The target is the LPS-assembly lipoprotein of Novispirillum itersonii: MWSSKRTIRTALLGCTLATASAVAGCGFQPMYARSNNGDALKTAMAAVDVGIIEDRQGQMLRNALERRFEQGAGNTVQKRYRLTVKMTEVKTESGFRKDATSTRESVTLATTSKLESGGKVVWSRQHSAMTGYNITADHFTVEMAYRNARERTIEQLSDQISEAVAVFLKQNPSLGTAPAGSAP

The starting binder is a nanobody: QVQLQESGGGLVQAGGSLRLSCAASGTTFRIYNMGWYRQAPGKEREFVATIFYDGETYYADSVKGRFTISRDNAKNTVYLQMNSLKPEDTAVYYCAVPEGFSRFSVSNIAYWGQGTQVTVSS

Folding the sequences together gives this model.
């Protein structure tokens, strides 16, 4: 599966190459700037307060997001951002038999996330994730497959959302260190 | 798949008002942020207003105070109330679903409407 990592380590990827390009003839890479950016990003992520999300699935998504934003922070960080998320679920049937009963089902969860700083929206983005499963005659087996598909889809969404917020915060580091409302 | 259809454009005198509507179909409207953009002759499309899924709004400086974006989730419709119109507001107005929003960069658009002409005469 996906094995790249890197990015909280920051300096190993584009930042290292970009720094080398900026210096042109040096060949050395200022690891300190990348490390400081990584620490600043972790602090900015921990400063995200995830708002309540409706319903049981919303609570599950909120919990998953909180785990990702608080990862590695260690101490309580003052909240400077508010993340709110609206989620909806769509089930889609397929693989129909001659009697029009379906043999497969997919759960799609779709979200729009909004990040606020100083009471103003600074970022928003849509995400979706889908997981399929087979429909059998056993009612309990299908219900468990549905629950598992939904849980996996929630974890996928939490990864997508937290990564997108991380990219935004990394691209706007002055927002994380400046008072709210000081952006242009 | 989302389809967007604007209506309510037309010719109006400077200082007048128009209300644009955008009917959305296809997928669940309630979770989308919605926006209005415009393109004057010979210019690039420019941002006018966004309304977020929860009703919060954001306006371009050139229209702030004169235009009001609103939504009716029961009708899957977004509105743009345009007051105190100026000749500079003459453009084709587009309803849109943006892919994202940022105060610090331009976002791509996932779906565009067909556009409605607004002409403001002096």

The site lies mostly on the target's strands, around Thr84 to Val90 and Ala110 to Gln126, with a further patch at the helical residues Phe168 and Leu175. Residues are numbered sequentially along each chain, not by an antibody scheme. None of these nanobodies was made or tested, so all structures and binding effects are predictions. Each step mutates the baseline, the best binder so far.

Problem: What does reversing a CDR3 charge with E99R do?

Solution: It is predicted to impair binding severely. Glu99 only grazes target Arg125 and Gln126. Arg99 gains a backbone hydrogen bond to Gln126, but the binder shifts, and its Arg103 loses contacts with target Lys120 and Val121. Repulsion from Arg125 may be responsible.

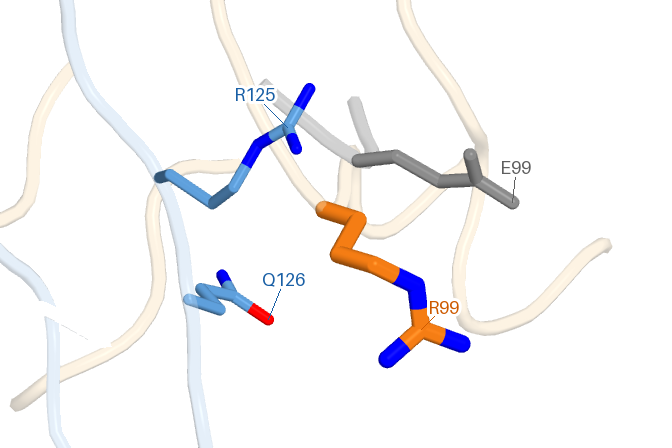
E99R beside target Arg125 and Gln126, with the old side chain gray, the new one orange and target residues blue. Dashes in these pictures mark polar contacts in a single prediction; the text follows the consensus of the predictions, so the two can differ.

Problem: How do D54Q in CDR2 and R103F in CDR3 fare together?

Solution: Computed binding goes down sharply. Asp54 forms a salt bridge with target Lys114, while Arg103 lies along target Lys120 to Val122. Both charges disappear, and with no reliable structure for the variant, neither mutation can be singled out.

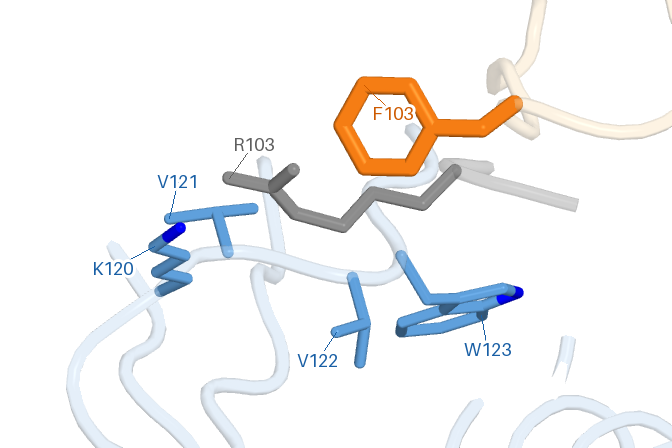
R103F with target Lys120 through Trp123.

Problem: What about changing position 54 alone, with D54I?

Solution: This variant is predicted to bind far worse, and its placement is uncertain. Isoleucine cannot pair with target Lys114, which suggests that the aspartate's salt bridge outweighs any repulsion from nearby target Glu116.

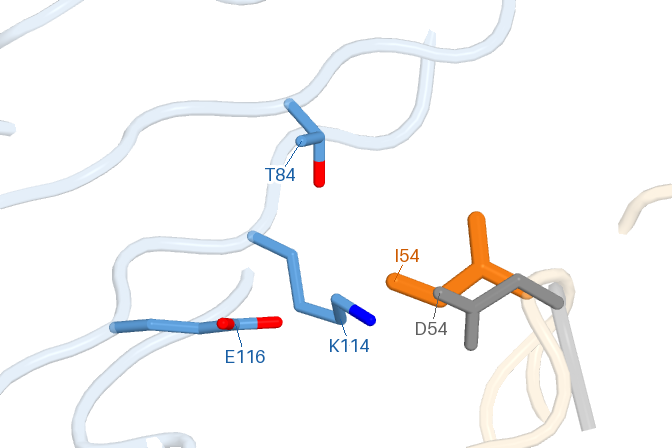
D54I overlaid on the baseline pose, near target Lys114 and Glu116.

Problem: What follows from Y53F in CDR2 plus F104L in CDR3?

Solution: The pair is predicted to be very damaging. Tyr53 hydrogen-bonds to target Thr84, and phenylalanine lacks its hydroxyl. Phe104 rests against target Val122, Phe168 and Leu175, where leucine would offer less surface. Either loss could matter, and no dependable pose emerges.

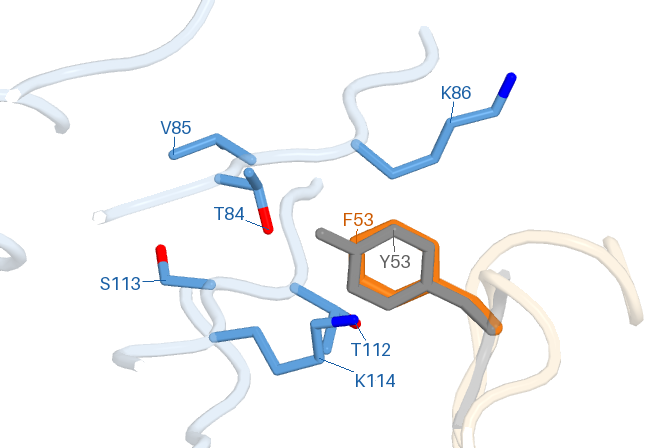
Y53F on the baseline pose, with target Thr84, Lys86, Thr112 and Lys114.

Problem: How does the smaller side chain of Y53S perform?

Solution: Computed binding falls steeply, leaving no clear binding mode. Serine has a hydroxyl but probably cannot reach target Thr84, and it lacks the ring that Tyr53 lays against target Lys86, Thr112 and Lys114.

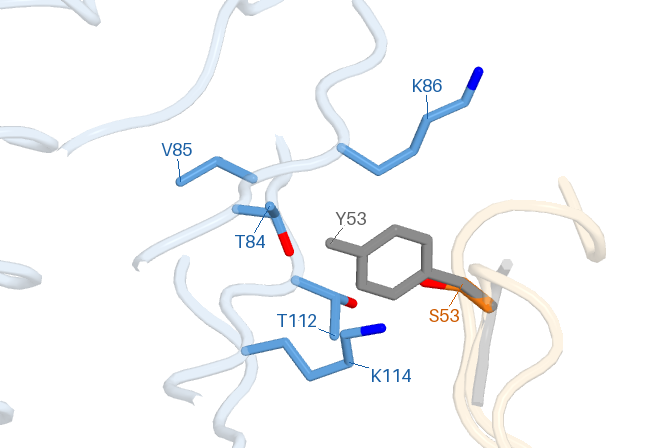
Y53S on the baseline pose, among target Thr84, Lys86 and Lys114.

Problem: What happens with G100Y in CDR3?

Solution: It is predicted to improve binding, and it joins the baseline. Glycine makes little contact, whereas Tyr100 settles against target Trp123 and Arg125. Binder Glu99 also gains a salt bridge to Arg125, though binder Pro98 loses its backbone hydrogen bond to target Gln126. The ring plausibly covers surface that glycine leaves unused.

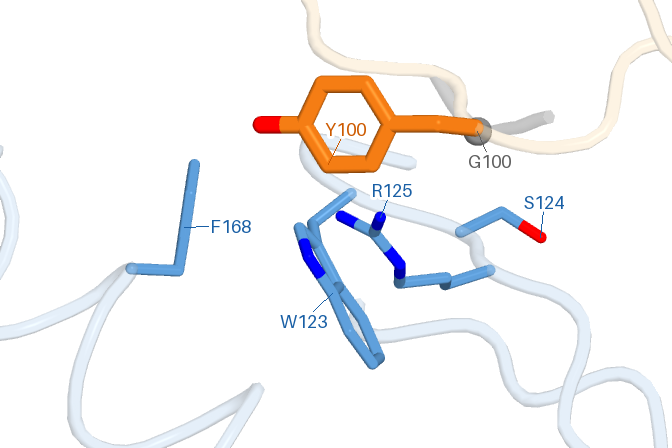
G100Y with target Trp123, Ser124 and Arg125.

Problem: Where do N33Q in CDR1 and F101V in CDR3 lead?

Solution: The variant is predicted to bind much worse and cannot be placed reliably. Asn33 hydrogen-bonds to target Ser124, and Phe101 covers target Val121 to Ser124. Glutamine may be too long or valine too small, but this step cannot separate them.

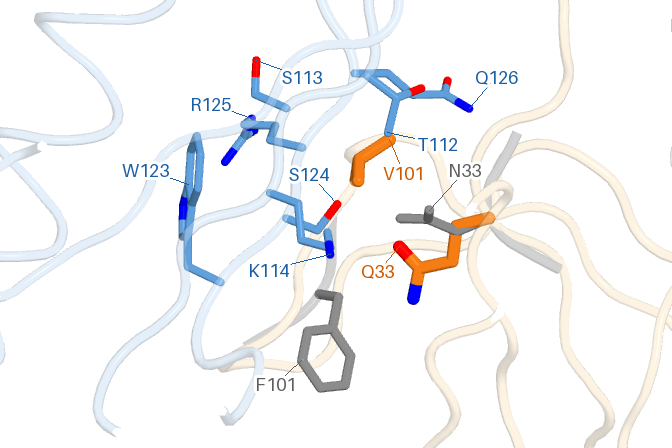
N33Q and F101V on the baseline pose, near target Trp123 and Ser124.

Problem: What does R103Y do by itself?

Solution: It is predicted to be strongly damaging. Tyr103 keeps the backbone pairing with target Val122 and adds a hydrogen bond to target Lys120, but leaves Val121. Elsewhere, binder Glu99 loses its salt bridge and Phe104 its contact with Val122, while Pro98 regains its hydrogen bond. These mixed changes do not readily explain so large a drop.

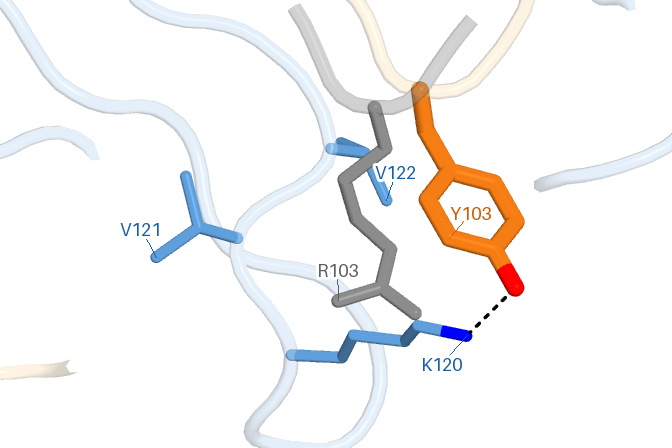
R103Y alongside target Lys120, Val121 and Val122.

Problem: How does CDR3 respond to F101I with R103F?

Solution: Computed binding goes down a long way. Both backbone hydrogen bonds survive, but the binder shifts. Ile101 gives up the packing along target Val121 to Ser124, both new residues touch target Pro184, and binder Tyr100 leaves target Trp123. Backbone pairing alone seems insufficient.

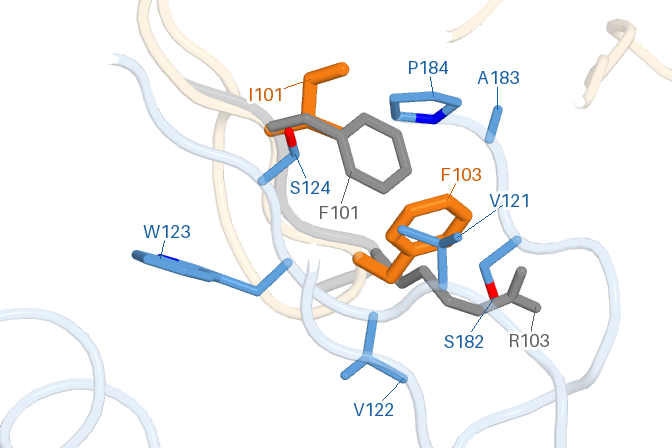
F101I and R103F with target Val121 to Ser124 and Ser182 to Pro184.

Problem: What is the effect of adding a hydroxyl through F104Y?

Solution: It is predicted to be tolerated, with binding about level, so the baseline keeps Phe104. Both rings contact target Val122, Phe168, Asn172 and Leu175, and the hydroxyl finds no new partner.

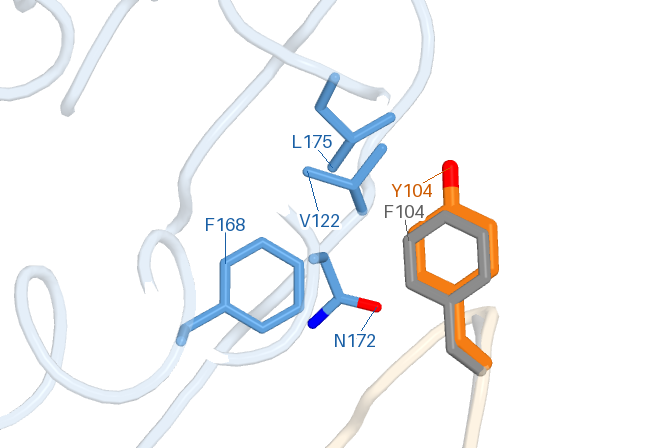
F104Y amid target Val122, Phe168, Asn172 and Leu175.

Problem: What comes of E56Y in CDR2 with P98L in CDR3?

Solution: The pair is predicted to be advantageous, and both enter the baseline. Glu56 bridges to target Lys114 but sits near the like charge of target Glu116. Tyr56 instead lies against target Lys120 and Val121, hydrogen-bonding to the latter's backbone. Leu98 makes a backbone hydrogen bond to target Gln126, which Pro98 hardly reaches. Binder Tyr32 and Phe101 shed some packing, and either mutation could supply the net gain.

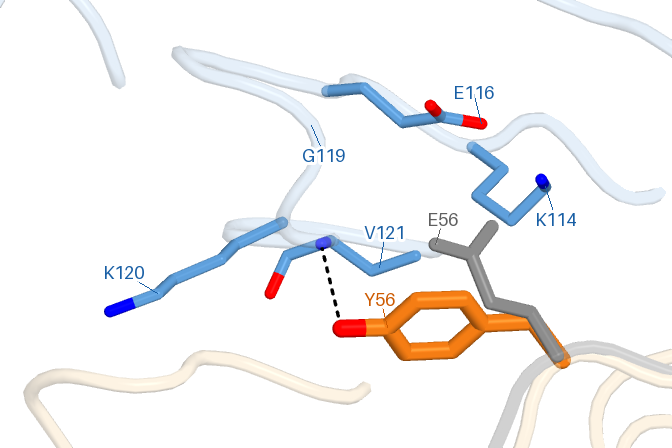
E56Y near target Lys114, Glu116, Lys120 and Val121.

Problem: How does N33K in CDR1 turn out?

Solution: It is predicted to impair binding greatly, and no trustworthy pose results. The long, charged lysine probably cannot reproduce the compact asparagine's hydrogen bond to target Ser124.

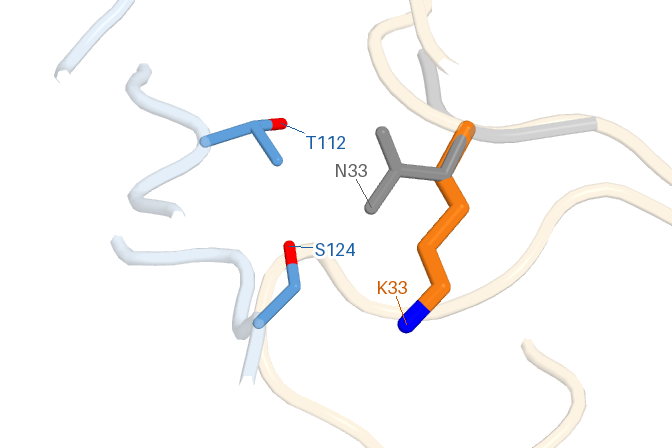
N33K on the baseline pose, beside target Thr112 and Ser124.

Problem: What if the binder's CDR3 takes L98S and A110L?

Solution: Computed binding drops heavily. Leu98 bonds to target Gln126 through the backbone, and binder Ala110 only brushes the same residue. Serine could in principle keep such a bond, so with the variant's pose unresolved, the contacts offer no clear explanation.

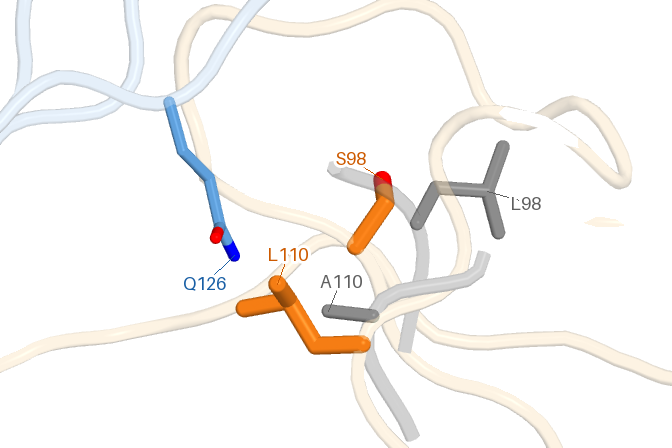
L98S and A110L on the baseline pose, next to target Gln126.

Problem: How do Y53S and R103Y behave when combined on this baseline?

Solution: Together they are predicted to bind far worse, with no settled pose. That matches each mutation's earlier result. Tyr53's bonds to target Thr84 and Arg103's fit along target Lys120 to Val122 presumably still matter.

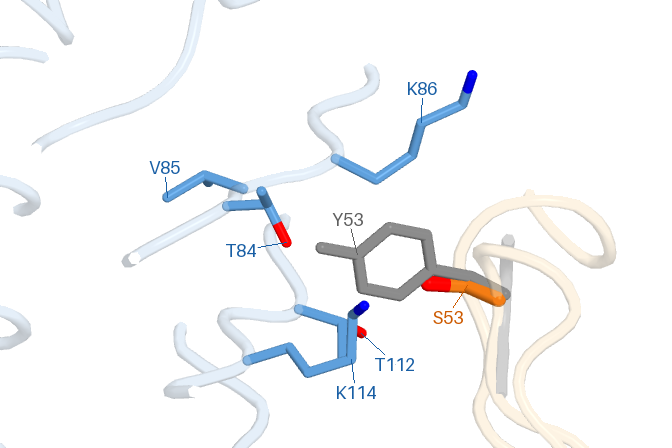
Y53S on the baseline pose, facing target Thr84, Lys86 and Thr112.

Problem: What do T28I and I31L do in CDR1?

Solution: Computed binding is essentially unchanged, and the baseline stays. Ile28 touches target Thr88 as threonine does. Leu31 retains the backbone hydrogen bond to target Thr112 and packs there in place of target Met87 and Thr88. Binder Arg30 loses a hydrogen bond to Met87 but escapes the like charge of target Lys86, so the changes may cancel.

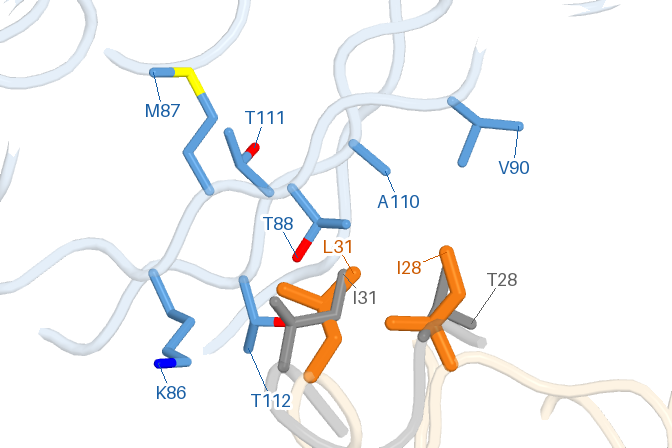
T28I and I31L with target Lys86, Thr88 and Ala110 to Thr112.

Problem: What results from R30E in CDR1 and E99M in CDR3?

Solution: The combination is predicted to be highly damaging, and its pose is uncertain. In the baseline, binder Arg30 pairs with target Glu54, and binder Glu99 with target Arg125. Neither replacement can keep its salt bridge, a likely cause, though their shares are unknown.

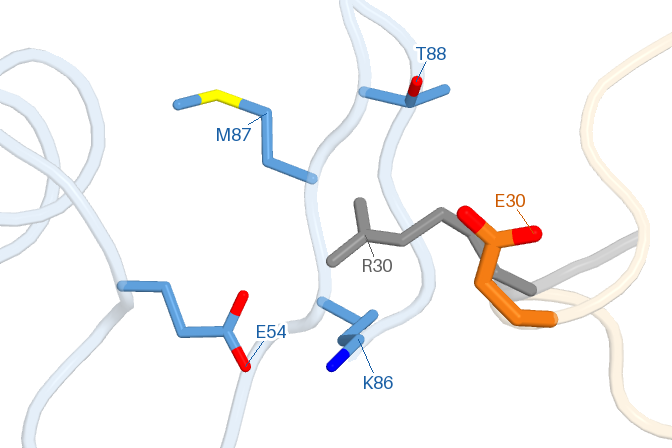
R30E on the baseline pose, near target Glu54, Lys86 and Met87.

Problem: How do D54L in CDR2 and F104W in CDR3 fare?

Solution: The variant is predicted to bind much worse, without a credible pose. Leucine, like isoleucine earlier, cannot form the salt bridge to target Lys114. Tryptophan might also crowd target Phe168 and Leu175, but its effect is not isolated.

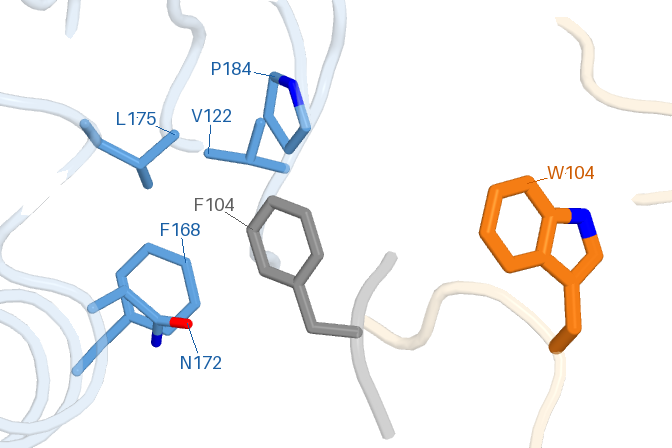
F104W on the baseline pose, with target Val122, Phe168 and Leu175.

The best design carries E56Y, P98L and G100Y, and is predicted to bind far better than the start, with a confidently modelled interface: QVQLQESGGGLVQAGGSLRLSCAASGTTFRIYNMGWYRQAPGKEREFVATIFYDGYTYYADSVKGRFTISRDNAKNTVYLQMNSLKPEDTAVYYCAVLEYFSRFSVSNIAYWGQGTQVTVSS

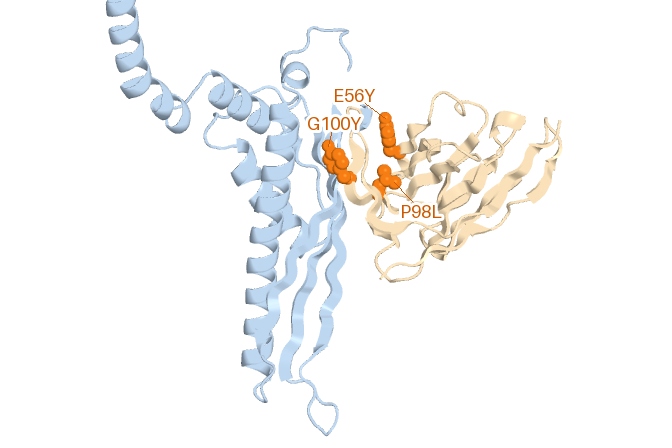
The whole final complex, with the target pale blue, the binder pale orange and the mutated side chains as orange spheres.

The predictions favor a binder whose CDR3 backbone, at positions 99, 101 and 103, pairs with the target strand from Val122 to Gln126. Aromatic side chains build on that pairing: Tyr100 against target Trp123 and Arg125, Phe101 along the strand, and phenylalanine or tyrosine at 104 by the helical patch. Binder Tyr56 and Leu98 are favored as a pair, while positions 28 and 31 accept isoleucine and leucine together.

The predictions also favor keeping the binder's polar matches: a short Asn33 for target Ser124, Tyr53 for target Thr84, and acidic Asp54 and Glu99 for target Lys114 and Arg125. They argue against lysine at binder position 33, serine at 53, a hydrophobic residue at 54, arginine at 99, and an aromatic ring in place of Arg103.